User: What surface does this minibinder cover on anhydro-N-acetylmuramic acid kinase from Mergibacter septicus?

Target: MNKRLLLLLEQLEATMQRLDIWQIDSPSFDALSSTQPFALDHLTATEWLQWIFIPKLRGLATQKQPLPSKIAVTPYLEEACKERDYLAELLPAVAAIETFLLSASNPEDEV

Starting binder: SLKAEAERLARKIDELFKKIDKVLEGEENINVDFLERMFKNMKKASKSGKITAEQYIEQLESLIRILEGVLKKLQ

Here is the predicted structure of the unmutated complex.
Amino acid sequence: MNKRLLLLLEQLEATMQRLDIWQIDSPSFDALSSTQPFALDHLTATEWLQWIFIPKLRGLATQKQPLPSKIAVTPYLEEACKERDYLAELLPAVAAIETFLLSASNPEDEV
Amino acid sequence: SLKAEAERLARKIDELFKKIDKVLEGEENINVDFLERMFKNMKKASKSGKITAEQYIEQLESLIRILEGVLKKLQ
Repeated sequence: MNKRLLLLLEQLEATMQRLDIWQIDSPSFDALSSTQPFALDHLTATEWLQWIFIPKLRGLATQKQPLPSKIAVTPYLEEACKERDYLAELLPAVAAIETFLLSASNPEDEV
Repeated sequence: SLKAEAERLARKIDELFKKIDKVLEGEENINVDFLERMFKNMKKASKSGKITAEQYIEQLESLIRILEGVLKKLQ
């Protein structure tokens, strides 16, 4: 269960590194322009994935904490990154995590 | 007017968050919390004049598309 999630997170990270959208240094919370749509605490969508989403899920999985059962991140990425070349490769990697977490919350699928 | 349209869109966003909260049944969700803070920041930027009314409306419409997609995927 958590091993599968950790693998999917590693695959997402590797995908972001290959696409050259993985940052080495964390951004300042004040780094983003106030004119950018969808910036929370001045983060872009790919920065949110790298610095909030991935670490949160990895932490829950490694500490064997309850995983979120209701996740819907792909609609945000589709809108925020709709004009980016990398979306076509990024979206499936995130969707795999989303599908895994949603299917894990449905006990009927476990049969 | 642009102000009236923005207020209408903001009310629709409030309604969408309420529907999503009902589907979540009190469960924490980092993506929805992120989107709520984004909405708050958009309102702040509009009030402070950092973005135009037209830019604010475009951002509100984009957020509605996101929230409708979130609701559809979670239902």

Model: Its second and third helices cover a patch around the target's Trp48, Phe53, Pro75 and Tyr76, flanked by Glu79 and Glu98. The binder loop after the first helix meets the target's Ser69 and Lys70. All structures and binding changes here are computational predictions, not observations.

User: What does F34Y do in the binder's second helix?

Model: Predicted binding is essentially unchanged. Like phenylalanine, tyrosine rests against the target's Trp48 and Tyr76. It adds a hydrogen bond to the target's Leu43 backbone, without evident benefit. The starting design remains the incumbent, the best so far.

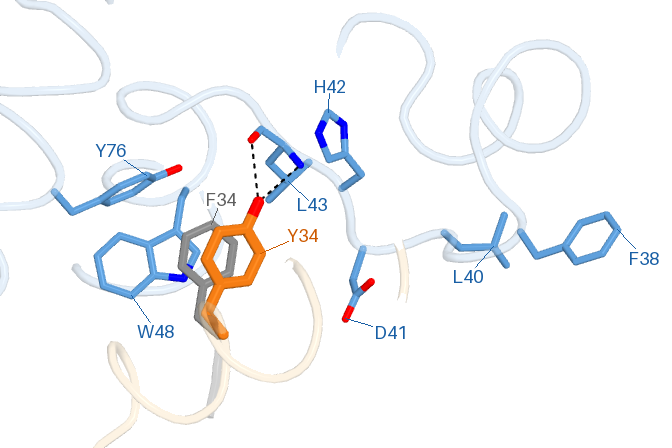
F34Y near the target's Leu43, Trp48 and Tyr76, with the old side chain gray, the new one orange and target residues blue. These views use one predicted model apiece and draw its polar contacts as dashes; the text counts only contacts that most of the models share.

User: What about M38S+L63V+R65E?

Model: This design ranks lower. Binder residue 38 trades the target's Tyr76 for Leu40, and Val63 only grazes the target's Phe38. Glu65 forfeits arginine's salt bridge to the target's Glu79 and puts acid near acid, a plausible cost, though no mutation is isolated.

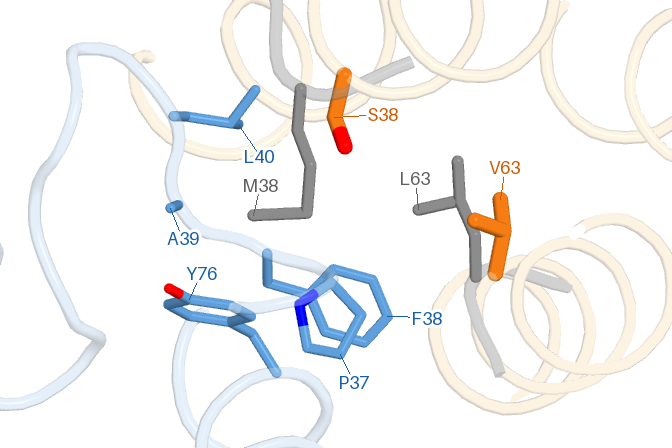
M38S and L63V near the target's Phe38, Leu40 and Tyr76.

User: And E27K, in the binder's loop?

Model: Predicted binding is sharply reduced. Glu27 hydrogen-bonds to the side chain and backbone of the target's Ser69, while the lysine design cannot be placed reliably. Lysine cannot accept hydrogen bonds, and the target's nearby Lys70 may repel it.

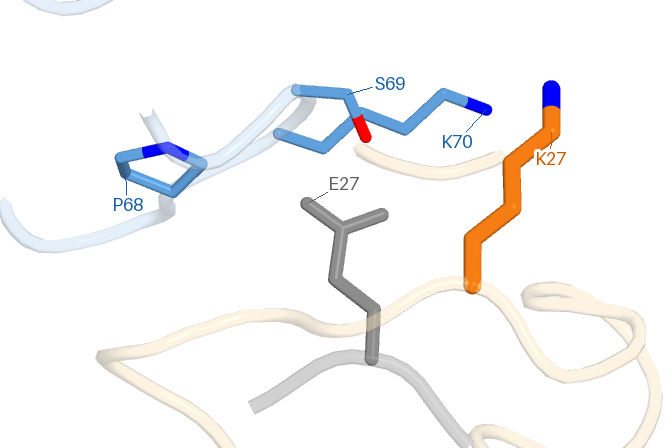
E27K beside the target's Pro68, Ser69 and Lys70.

User: How does E27Y fare?

Model: It ranks far lower, and its position on the target is uncertain. A bulky ring probably cannot reproduce glutamate's hydrogen bonds with the target's Ser69.

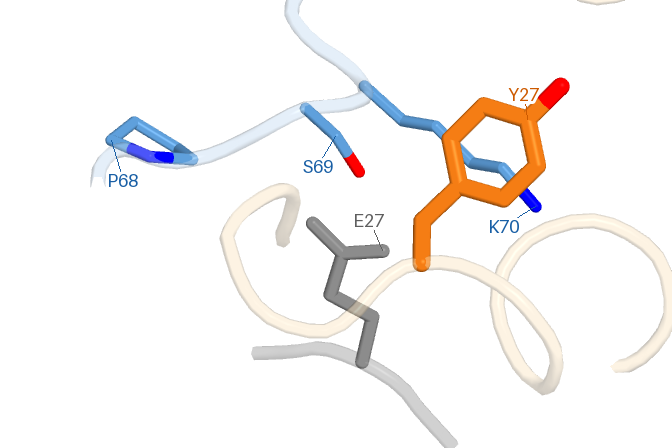
E27Y overlaid on the incumbent's pose, by the target's Ser69 and Lys70.

User: And E27N?

Model: The predicted effect is about neutral, so the incumbent stays. Asparagine loses the bond to the target's Ser69 backbone but keeps the one to its side chain. A compact hydrogen-bond acceptor may suffice, even uncharged.

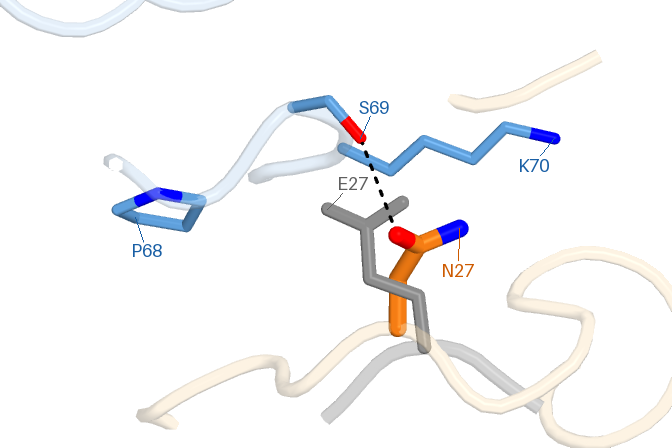
E27N beside the target's Pro68, Ser69 and Lys70.

User: What happens with E27Y+K50Y+G69Y?

Model: The predicted effect is strongly negative, with no dependable binding arrangement. In the incumbent, binder Lys50 has no lasting contact and Gly69 just brushes the target's Pro75. E27Y alone already ranks far lower, so this says little about the other tyrosines.

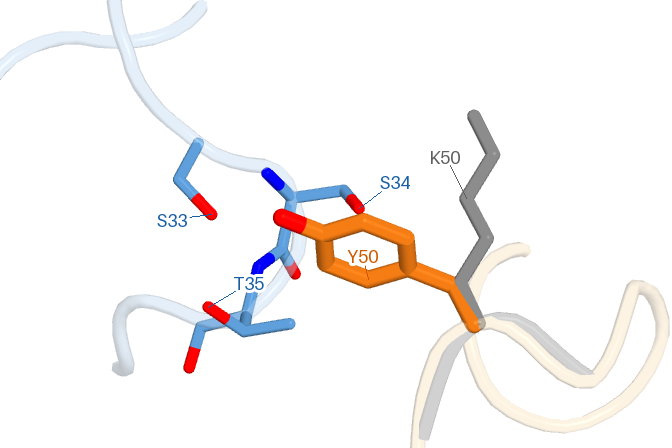
K50Y overlaid on the incumbent's pose, near the target's Ser33, Ser34 and Thr35.

User: What about K73Q, in the third helix?

Model: It ranks about level and is not kept. Lysine's salt bridge to the target's Glu98 gives way to hydrogen bonds with Glu98 and Thr74, while contact with the target's Ala72 persists. The exchange appears roughly even.

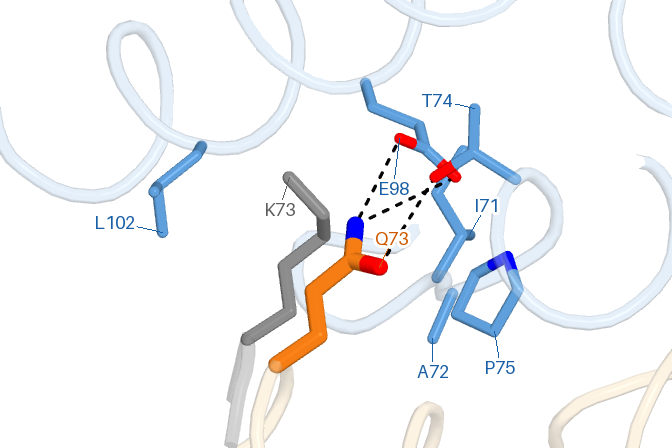
K73Q among the target's Ala72, Thr74, Pro75 and Glu98.

User: What does M38K do?

Model: It is expected to enhance affinity, and becomes the incumbent. Methionine lies against the target's Tyr76, whereas lysine hydrogen-bonds to the target's Leu43 backbone. A long, positive side chain may suit this edge, near the target's acidic Asp41.

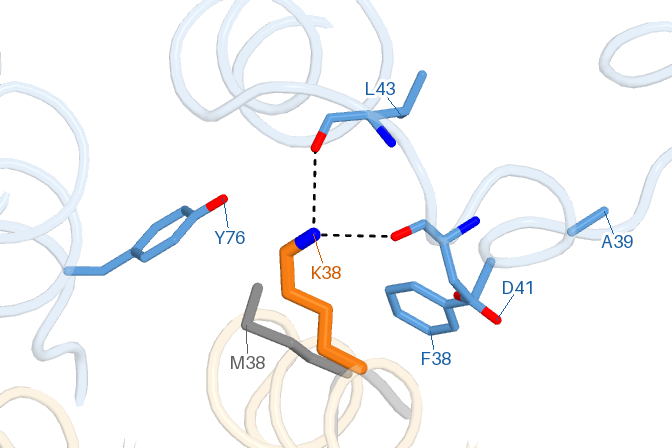
M38K near the target's Asp41, Leu43 and Tyr76.

User: And A10V+R37K+V70Q on top of that?

Model: Predicted binding is improved, and all three carry forward. Binder residue 10 stays off the interface, and Lys37 drops arginine's contacts with the target's Phe38 and Asp41. Gln70 keeps valine's packing against the target's Ala72 and Pro75 and hydrogen-bonds to the Ala72 backbone, as binder Asn31 loses its own bond there. Gln70 may be responsible, but this design cannot establish that.

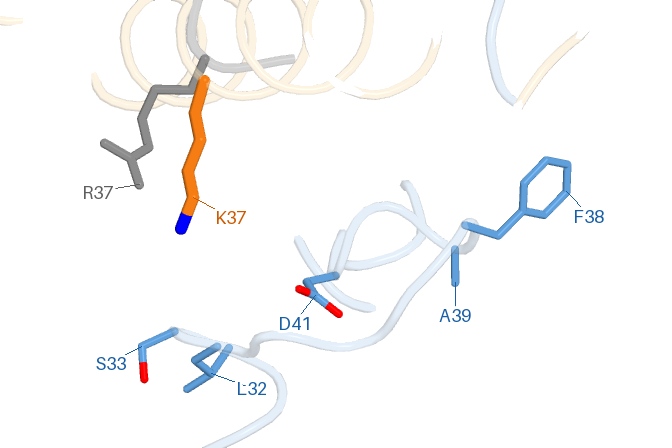
R37K near the target's Phe38, Ala39 and Asp41.

User: How about I30L+F34Y+Q70E?

Model: It ranks far below the incumbent. Leu30 retains the target's Lys56 but loses isoleucine's contacts with Trp48 and Phe53. Glu70, whose side chain cannot donate a hydrogen bond, loses the one to the target's Ala72 backbone, though binder Asn31 regains its own. Tyr34 again bonds to the target's Leu43 and was neutral alone earlier, so suspicion falls on the other two.

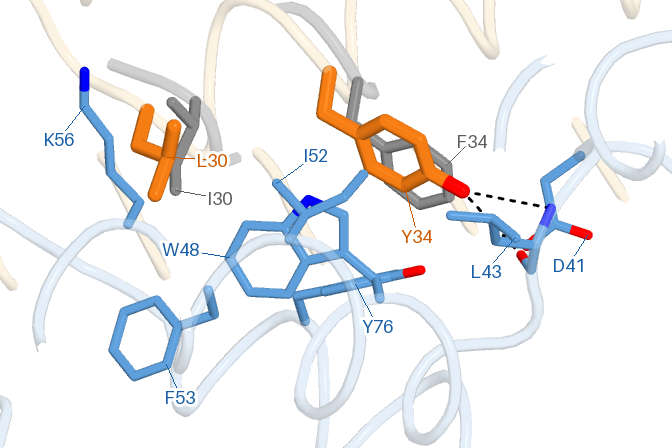
F34Y and I30L near the target's Leu43, Trp48, Phe53, Lys56 and Tyr76.

User: What comes of E27L+K38Y+L74A?

Model: Predicted binding is greatly reduced, and the complex is too uncertain to read. Leucine cannot make Glu27's side-chain hydrogen bonds, and alanine removes most of Leu74, which rests on the target's Lys70, Ile71 and Ala72. Either could matter. Binder Lys38 only skims the target's His42 in this incumbent, so its earlier hydrogen bond is not a constant feature.

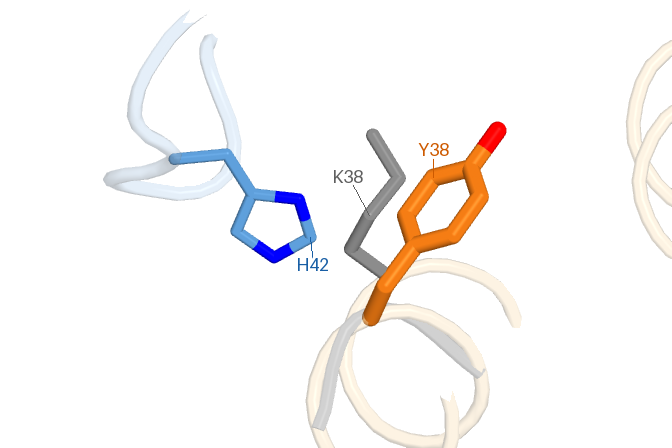
K38Y overlaid on the incumbent's pose, near the target's His42.

User: And L35E, in the second helix?

Model: The predicted effect is strongly negative, and no trustworthy placement emerges. Leu35 sits against the target's Tyr76, where burying a charge in place of a hydrophobic group is probably costly.

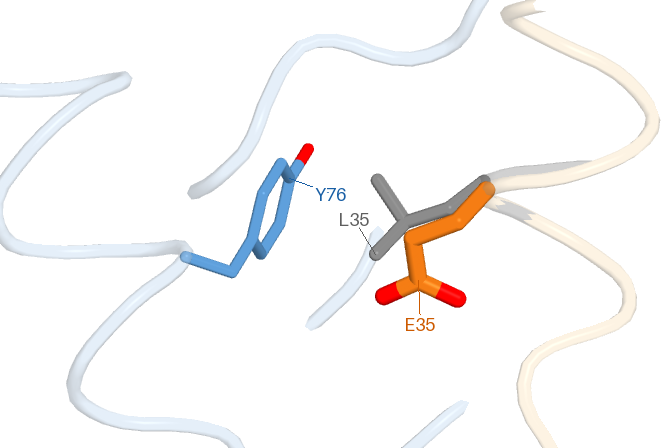
L35E overlaid on the incumbent's pose, beside the target's Tyr76.

User: What does K73Q do in the present incumbent?

Model: Predicted binding is again about unchanged, so Lys73 stays. Glutamine still touches the target's Ala72 and Pro75, and replaces the Glu98 salt bridge with hydrogen bonds to Thr74 and Glu98.

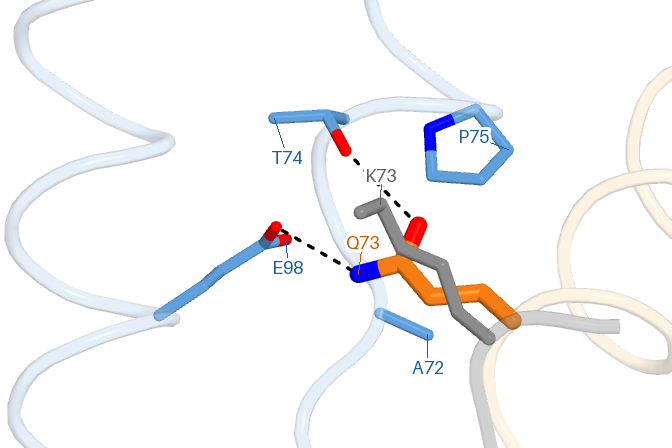
K73Q with the target's Ala72, Thr74, Pro75 and Glu98.

User: What about E27R?

Model: It is expected to reduce affinity. Glutamate's hydrogen bonds to the target's Ser69 and Lys70 disappear, and arginine brings its positive charge close to that lysine. This fits a preference for a compact acceptor.

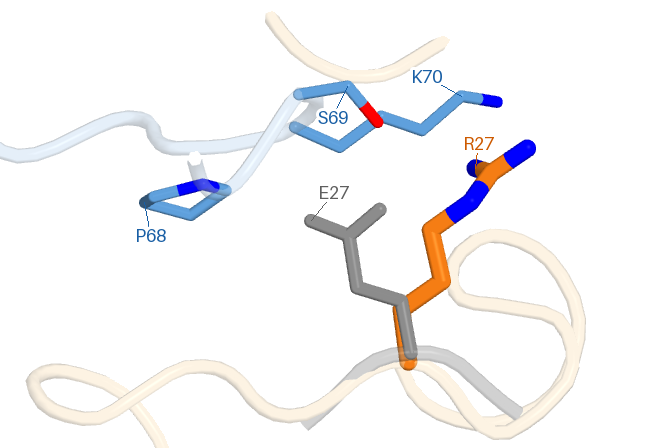
E27R beside the target's Pro68, Ser69 and Lys70.

User: And N41T+Q55W+L74V?

Model: This design ranks much lower. Thr41 gains a hydrogen bond to the target's Asp41, and binder residue 55 remains without stable contacts. The shorter Val74 keeps the target's Lys70 but loses Ile71 and Ala72, while binder Glu27 loses its bond to the Lys70 backbone. A looser hold on this target loop may explain the drop, though the mutations are not separated.

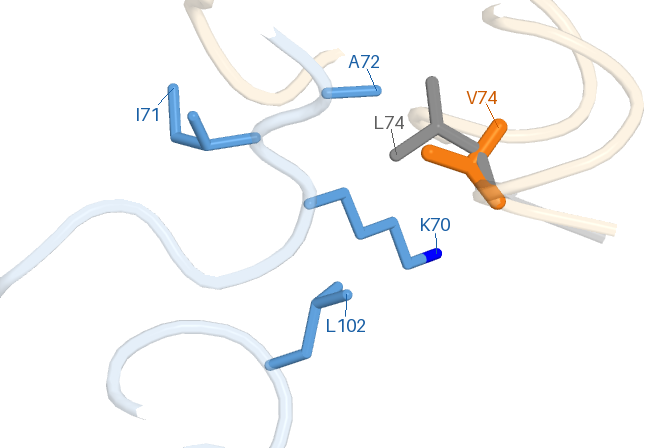
L74V near the target's Lys70, Ile71 and Ala72.

User: How does K37R+K38M+Q70V compare?

Model: Predicted binding is greatly reduced. These reversions leave only Val10 changed from the start. Arg37 touches the target's Leu40, and Met38 returns to the target's Tyr76 as binder Leu35 loses it. Val70 cannot make glutamine's bond to the target's Ala72. The result supports these three incumbent residues as a group.

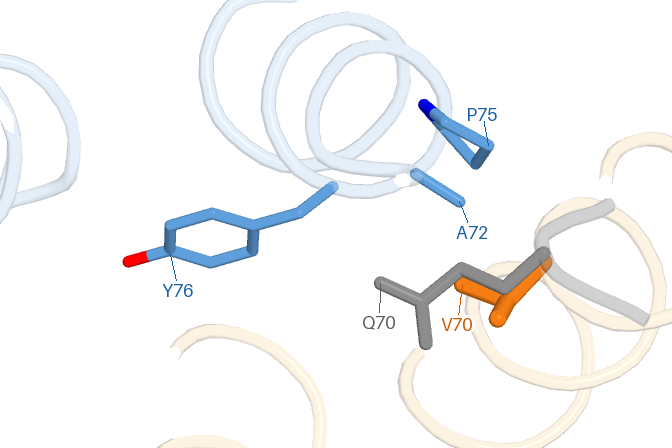
Q70V near the target's Ala72, Pro75 and Tyr76.

User: What about Q70M alone?

Model: It ranks lower. Methionine preserves packing against the target's Ala72 and Pro75 but lacks the backbone hydrogen bond, and binder Ile30 loses the target's Trp48. This suggests that glutamine's amide matters beyond filling space.

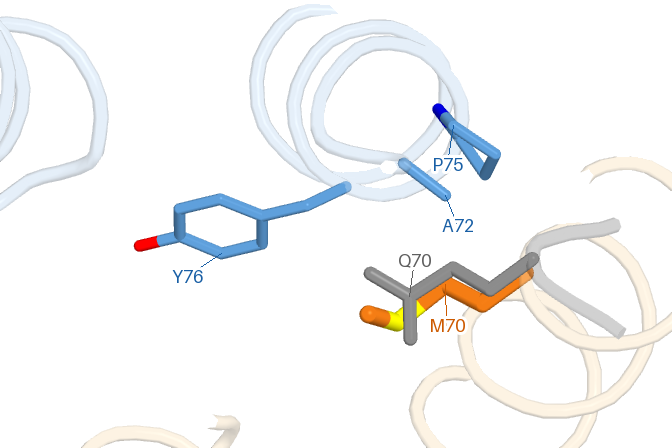
Q70M near the target's Ala72, Pro75 and Tyr76.

User: And N31L, in the second helix?

Model: The predicted effect is positive, making this the incumbent. Asn31 touches the target's Trp48 and Tyr76 but no longer hydrogen-bonds to Ala72. Leucine keeps both rings and adds the target's Val73, probably suiting this hydrophobic hollow better. Binder Phe34 and Lys37 also gain contact with the target's Asp41.

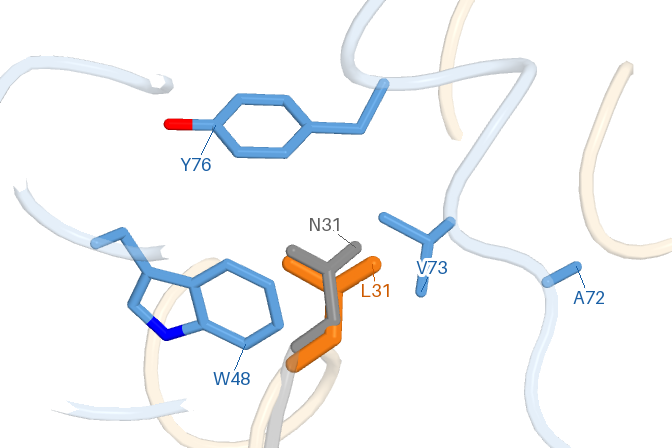
N31L among the target's Trp48, Ala72, Val73 and Tyr76.

User: Which design is best overall, and what does this target want?

Model: The best carries A10V+N31L+R37K+M38K+V70Q and ranks far above the start, with a confidently predicted interface.

Final binder: SLKAEAERLVRKIDELFKKIDKVLEGEENILVDFLEKKFKNMKKASKSGKITAEQYIEQLESLIRILEGQLKKLQ

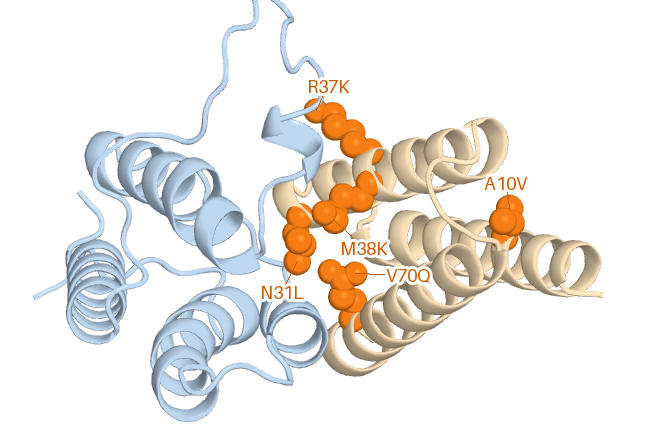
The final complex, with the target pale blue, the binder pale orange and side chains that differ from the start as orange spheres.

The predictions favor a hydrophobic center, with binder Ile30, Leu31, Phe34, Leu35 and Ile66 covering the target's Trp48, Phe53, Val73 and Tyr76. Tyrosine is tolerated at binder position 34, but glutamate at 35 is strongly disfavored.

Around that center, they favor well-matched polar groups on the binder: glutamate or asparagine at 27 for the target's Ser69, glutamine at 70 for its Ala72 backbone, lysine or glutamine at 73 for its Glu98, and lysine over methionine at 38. Positive or aromatic residues at 27 and methionine at 70 are best avoided.

Keeping binder Ile30, Arg65 opposite the target's Glu79, and Leu74 against the target's Lys70 to Ala72 also looks prudent, though that evidence comes only from combined mutations.